# Side-chain edits in an antibody Fv against a phage tail protein

The target was a phage tail protein from Enterobacterales: MNIYFYSASMNQFYPTVLLDAYRANGVLPDDIKPVDDDMALEFLGVPPEGMKRVVGSNGLPTWGMAN

The starting Fv, with VH and VL each numbered sequentially, was: VH: EVQLVESGGGLVQPGGSLRLSCAASGFTSTSDISNWVRQAPGKGLEWVGEILSTSEIETTHYAESVKGRFTISRDDSKNSLYLQMNSLKTEDTAVYYCARYYYVLDPETGRFISFFPWGQGTTVTVSS VL: DIVMTQTPLSLSVTPGQPASISCKSSQSLLFNDGNTLFNWVLQKPGQSPQRLIYEVSNRDSGVPDRFSGSGSGTDFTLKISRVEAEDVGVYYCMQMLLRPTFGQGTKLEIK

The predicted pose of the binder on its target:
Amino acid sequence: MNIYFYSASMNQFYPTVLLDAYRANGVLPDDIKPVDDDMALEFLGVPPEGMKRVVGSNGLPTWGMAN
Amino acid sequence: EVQLVESGGGLVQPGGSLRLSCAASGFTSTSDISNWVRQAPGKGLEWVGEILSTSEIETTHYAESVKGRFTISRDDSKNSLYLQMNSLKTEDTAVYYCARYYYVLDPETGRFISFFPWGQGTTVTVSS
Amino acid sequence: DIVMTQTPLSLSVTPGQPASISCKSSQSLLFNDGNTLFNWVLQKPGQSPQRLIYEVSNRDSGVPDRFSGSGSGTDFTLKISRVEAEDVGVYYCMQMLLRPTFGQGTKLEIK
């Protein structure tokens, strides 16, 4: 809790150290939430074959099918 | 230009405690990652821990080798970073550096420019 | 933690000759904005460490253009086109995607 926040609406991670700058520039989503380093490490990484990062039902990242 | 100066190093017995300070000058950013990094004699660099600070967030992280024994704090009124070291072991013998990672927005390009100044280090010796 | 592995650990170079240092990370250092959060740090004899190259290939201010960084994903290289006496020291690779970790260091000497 931690180096990154995650936005479900953008499906993107945001560095905690830049949050004030993103907010000042009007580009910070309203739905950011902190994520564990292990979660960030996994879902910033290479997807499993045939998959991509998608938003899970809990609003956190997960792997889904990449059609 | 940011300058960092560590102090508080010295000789201490195993099981003892020591507090290191890192005074900053020229620092203008309100958000940064402030690090402690150590170097045992003749060895490489080892990250010890960090305090990540924004206007609303302050969080600390530690290397496994120091968790529960070391505490990082900051005092913005003194523009200082601290490392409280308890239950010291001989393997904690090292030069301790502070290093602060911060960004500045370049108004011409809209890109963030990062800076990562290091201090000169302060020596901690843990010996019987 | 992300493990950084440098090779070689020691390098002895005749002045004017090139040098090359490799670093591999245990996972990709690519962030979702397209930046790769990988740095080179130099510690000259008797001095504190200083950042040399950031985000793979960008030289810090005052770093001569004989230094170049390259790589992507998990494989990174620092090259010195013509080694000079002032280049002696220990070179560390470093990642900043998560909690910072360092390679073991490569000691560069003049022979």

All structures were predicted, and every statement about binding derives from a computed assessment of their interfaces rather than from measurement.

## The VH loops and VL CDR3

The first variant, VH D32S + VH I57Y, was predicted to diminish binding sharply. In the starting design, VH D32 only grazed target V17, whereas VH I57 rested against target F5 and T16. The edited Fv could not be placed reliably, so its contacts offered no explanation, and neither edit could be singled out.

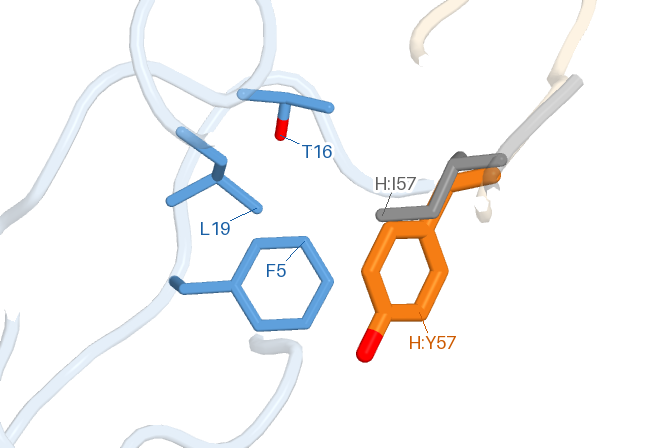
VH I57Y beside target F5, T16 and L19, with the old side chain in gray, the new one in orange and target residues in blue. The close-ups each come from a single predicted structure, whose polar contacts are dashed; only those that persist from model to model count as bonds in the text.

VH S55T + VL R99G was less likely to bind than the starting design, by the model. Threonine retained a hydroxyl and the hydrogen bonding to target D20, but glycine gave up the salt bridge from VL R99 to target D37. VH T59 also lost its hydrogen bond to the target M1 backbone. The missing charge pair seemed the likelier cause.

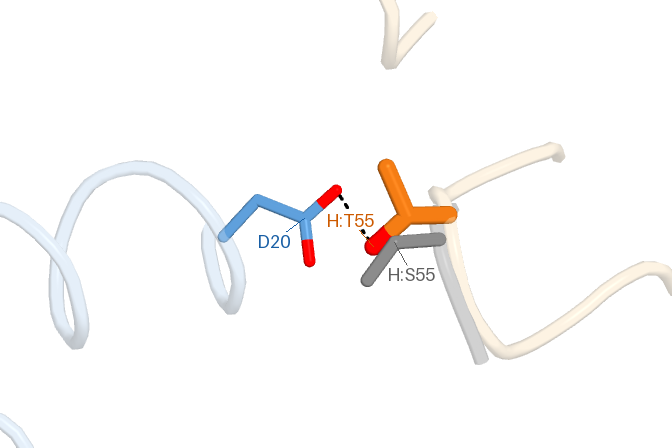
VH S55T beside target D20.

With VH S31Y + VL R99F, predicted binding diminished greatly. VH S31 had touched target V17 and hydrogen-bonded to target D20, while the bulkier tyrosine merely lay against D20. Phenylalanine could not replace the salt bridge to target D37, and the VH T59 bond disappeared again. Losing polar partners for both aspartates plausibly contributed.

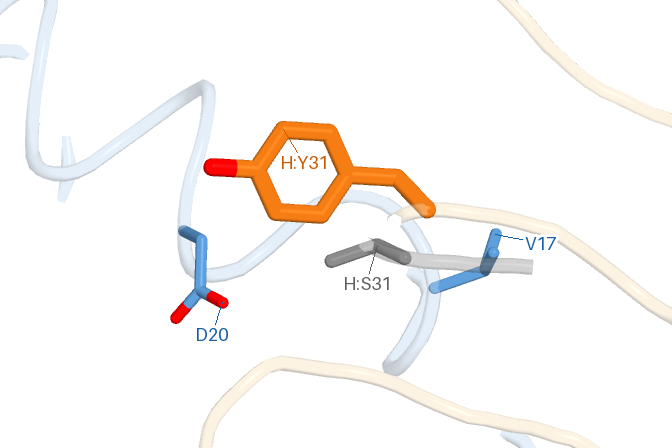
VH S31Y with target V17 and D20.

## VL CDR1 and the surrounding loops

VL N32H + VL R99M left the Fv far less likely to bind, by the model. VL N32 had contacted target Q12 and hydrogen-bonded to the target F13 backbone, and methionine removed the positive charge facing target D37. No dependable structure emerged to show which change mattered.

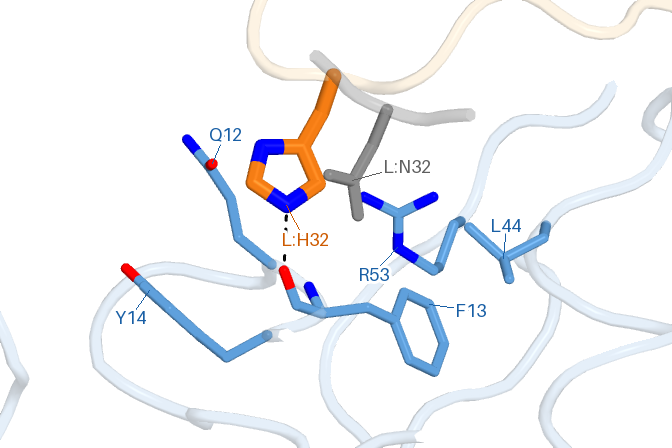
VL N32H among target Q12, F13, Y14, L44 and R53.

VH L105F + VL L37Y was also predicted to diminish binding severely. These leucines had only brushed target N25 and Y4, respectively. Aromatic rings might have been too bulky there, but the modelled complex was too uncertain to confirm this.

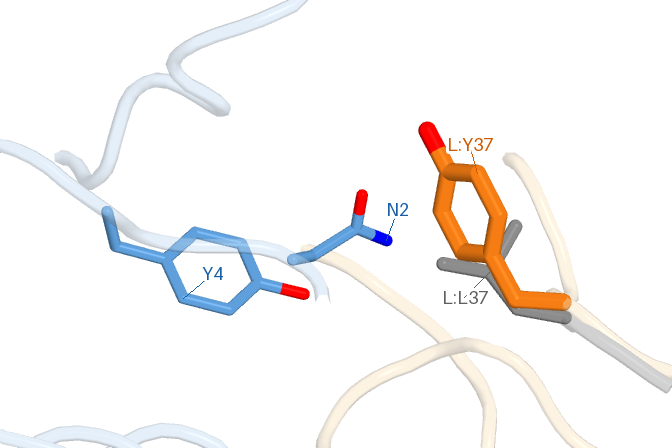
VL L37Y near target N2 and Y4.

For VH Y101T + VL N32Q, the prediction was diminished binding. Neither residue at VH 101 contacted the target consistently. The longer glutamine kept the bond to the target F13 backbone and lay against both Q12 and F13, yet the salt bridge between VL R99 and target D37 vanished. The cost may therefore have arisen away from the edited sites.

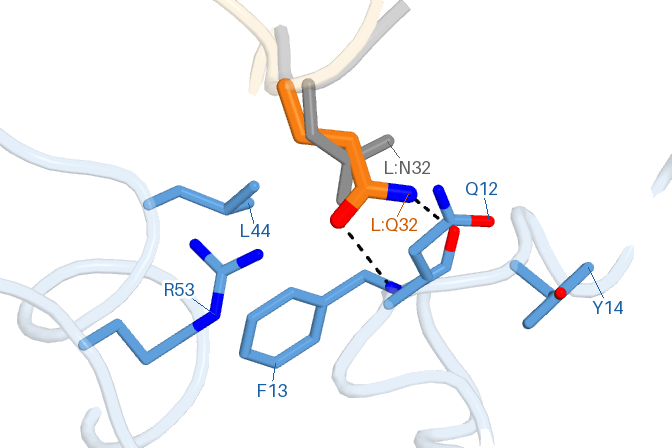
VL N32Q with target Q12, F13, Y14, L44 and R53.

VH I33N + VL F31L + VL N32Y was much less likely to bind, by the model. The ring of VL F31 had nestled among target Y4, F13, P15 and L44, whereas leucine only skimmed target P15 and L18. VL Y32 lacked the bond to the target F13 backbone, and VH N33 no longer rested on target V17. VL I2 and Q27 also lost their packing against target L41, suggesting that the whole interface had shifted. The starting design remained the running best.

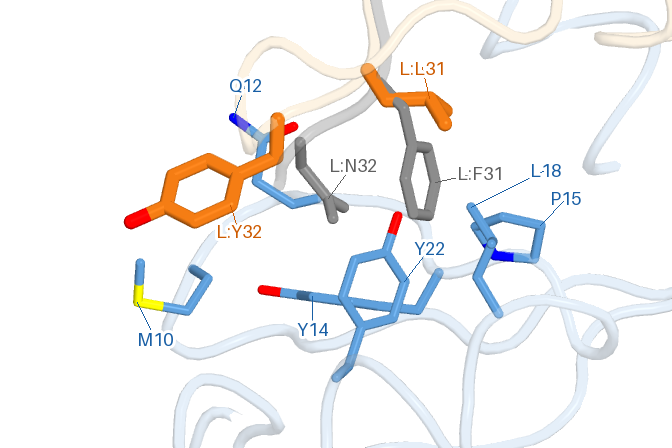
VL N32Y + VL F31L near target M10, Q12, Y14, P15, L18 and Y22, with the old binder superimposed on the new pose.

## VH CDR2 and the VL loops

VH I57Y + VL L98M was predicted to boost binding and became the running best. Tyrosine preserved the contacts with target F5 and T16 and extended to L19. Flexible methionine kept those with target Y4, D37 and L41 and added I3. Both apparently enlarged the nonpolar contact without sacrificing a polar bond, although their contributions could not be separated. VH I57Y had also appeared in the first variant, which now cast suspicion on VH D32S.

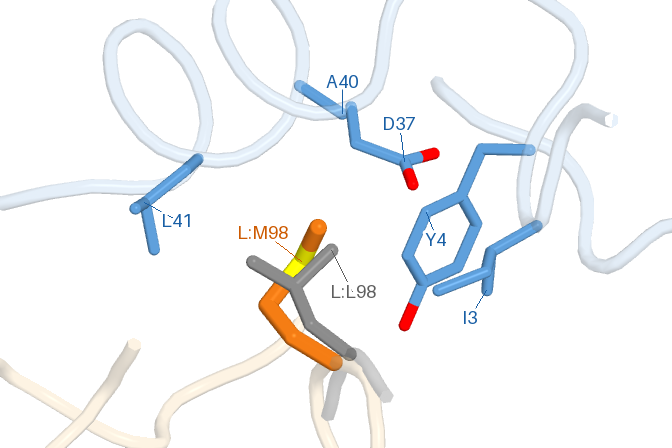
VL L98M among target I3, Y4, D37, A40 and L41.

Adding VL Q27W + VL N32Y made binding far less likely, by the model. In the running best, VL Q27 lay against target L41, while VL N32 fitted among target Q12, F13 and L44 and bonded to the F13 backbone. Large rings may have fitted poorly in place of these amides, but no trustworthy arrangement was obtained.

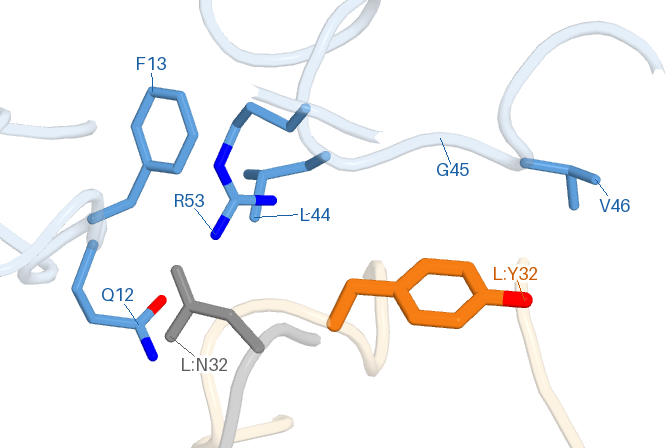
VL N32Y beside target Q12, F13, L44, G45, V46 and R53.

VH Y101L + VL N32D + VL F38L was more likely to bind, by the model, and all three edits joined the running best. Aspartate, similar in size to asparagine, kept the bond to the target F13 backbone and traded the earlier packing for a salt bridge with target R53. VL L97 also gained contact with target L44. The new charge pair was the most evident explanation, but VH 101 and VL 38, neither in consistent contact before or after, could have influenced loop shape.

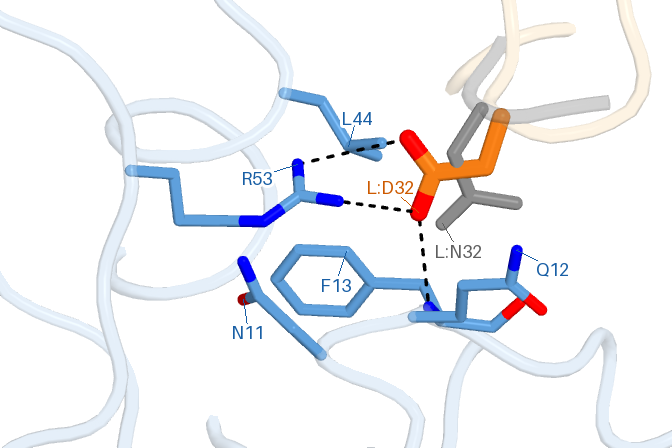
VL N32D with target N11, Q12, F13, L44 and R53.

## The patch around target Y4 and the interface margins

Against this running best, VH T59I + VL F31I was predicted to diminish binding. VH 59 stayed marginal with either side chain. Isoleucine at VL 31 retained target Y4 but lost F13, P15 and L44, suggesting that a branched aliphatic group could not span the patch as the ring had. Contacts gained elsewhere, including VH L52 with target V17, came with the loss of VH Y57 on target T16 and VL L97 on target L44.

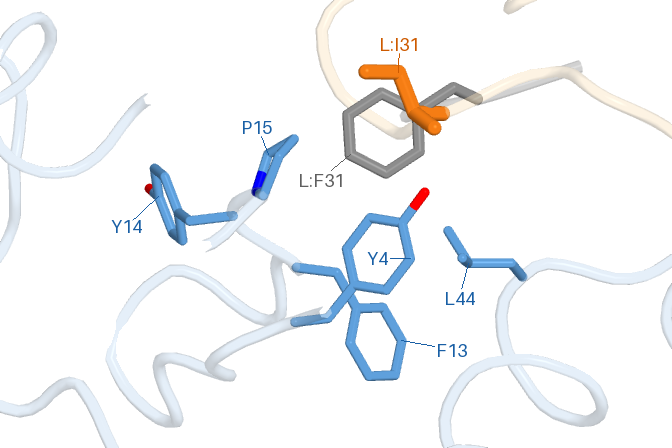
VL F31I among target Y4, F13, Y14, P15 and L44.

Predicted binding diminished steeply with VH D32I + VH T59H + VL F31H. Both VH residues had made only glancing contacts, whereas VL F31 occupied a hydrophobic patch that would probably suit the smaller, more polar histidine poorly. This reading remained tentative because the complex could not be modelled with confidence.

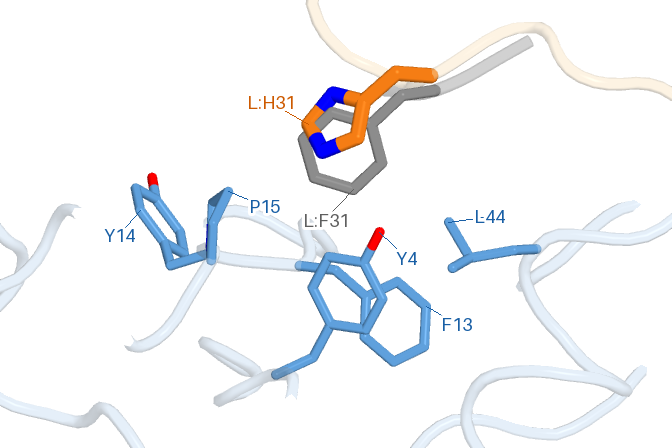
VL F31H near target Y4, F13, Y14, P15 and L44, with the variant superimposed on the earlier design's pose.

VH S34T + VL V56A was less likely to bind, by the model. Neither position engaged the target steadily before or after, and the only difference in contacts was that VH L52 reached target V17. The contacts did not account for the result.

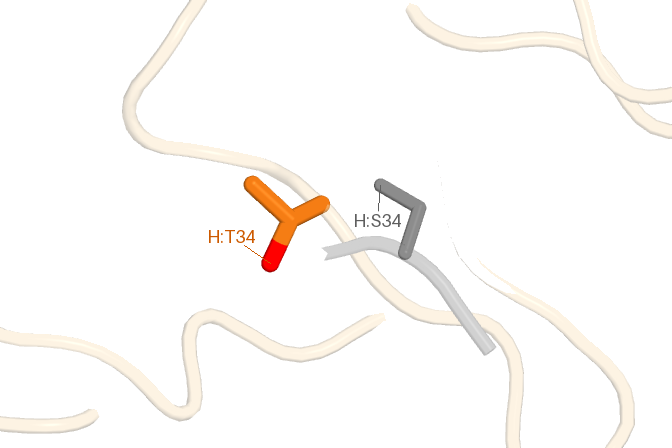
VH S34T, with no target residue near enough to be drawn.

VH S55A + VL D32N + VL M98L was predicted to diminish binding greatly. Alanine removed the hydroxyl that bonded to target D20. The VL edits restored starting residues, withdrawing the charge opposite target R53 and the methionine lying across target Y4, D37, A40 and L41. These losses may have compounded, though no reliable structure showed it.

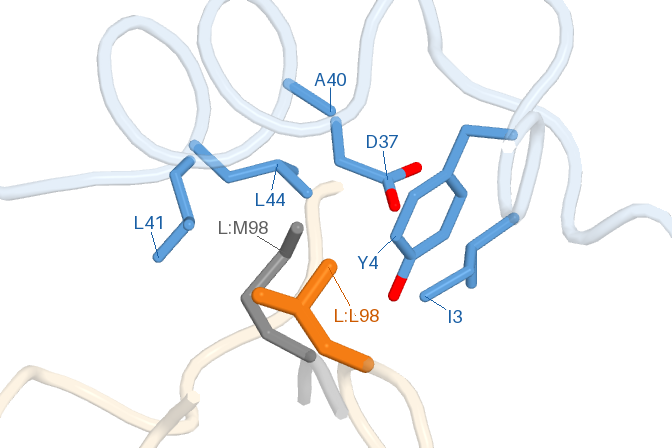
VL M98L beside target I3, Y4, D37, A40, L41 and L44.

By the model, VH S55A + VH P107T + VL F31S was far less likely to bind. The hydroxyl facing target D20 was again absent, and serine offered little to cover the hydrophobic patch beneath VL F31. VH P107 had no stable target contact but may have stiffened its loop. The variant's placement was too doubtful to distinguish these possibilities.

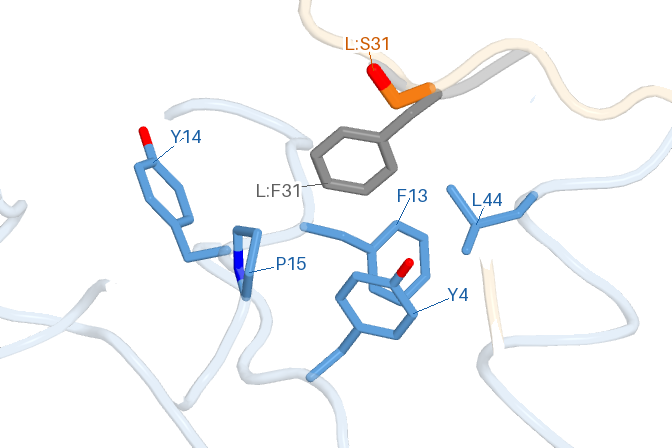
VL F31S near target Y4, F13, Y14, P15 and L44, with the variant overlaid on the earlier design's pose.

## The interface as a whole

The best design overall carried VH I57Y + VH Y101L + VL N32D + VL F38L + VL L98M. Its interface was confidently predicted, and by the model it was far more likely to bind than the start.

Its sequence was: VH: EVQLVESGGGLVQPGGSLRLSCAASGFTSTSDISNWVRQAPGKGLEWVGEILSTSEYETTHYAESVKGRFTISRDDSKNSLYLQMNSLKTEDTAVYYCARLYYVLDPETGRFISFFPWGQGTTVTVSS VL: DIVMTQTPLSLSVTPGQPASISCKSSQSLLFDDGNTLLNWVLQKPGQSPQRLIYEVSNRDSGVPDRFSGSGSGTDFTLKISRVEAEDVGVYYCMQMLMRPTFGQGTKLEIK

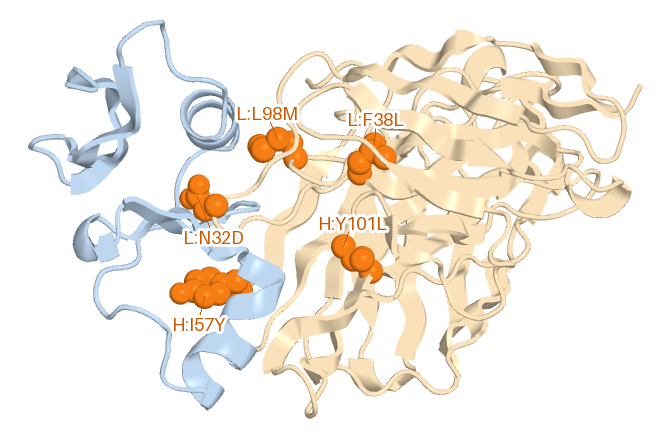
The final complex, with the target in pale blue, the binder in pale orange and side chains that differ from the start as orange spheres.

In VL, the predictions favored phenylalanine at position 31 over target Y4, F13, P15 and L44, next to a compact, acidic D32 that reached both the target F13 backbone and R53. A flexible nonpolar M98 suited the surface around target Y4 and L41. In VH, they favored the small hydroxyls of S31 and S55 facing target D20, and an aromatic Y57 across target F5, T16 and L19. VH E56 paired with target R23, and VH Y103 and F112 covered target V17, L18 and A21, but these positions were never edited.

The predictions disfavored smaller or more polar residues at VL 31, larger ones at VL 32, and changes to the serines facing target D20. Every variant replacing VL R99 also fared worse, although its salt bridge to target D37 was not among the final design's contacts. Because the edits always came in combination, these preferences remained inferences about the individual positions.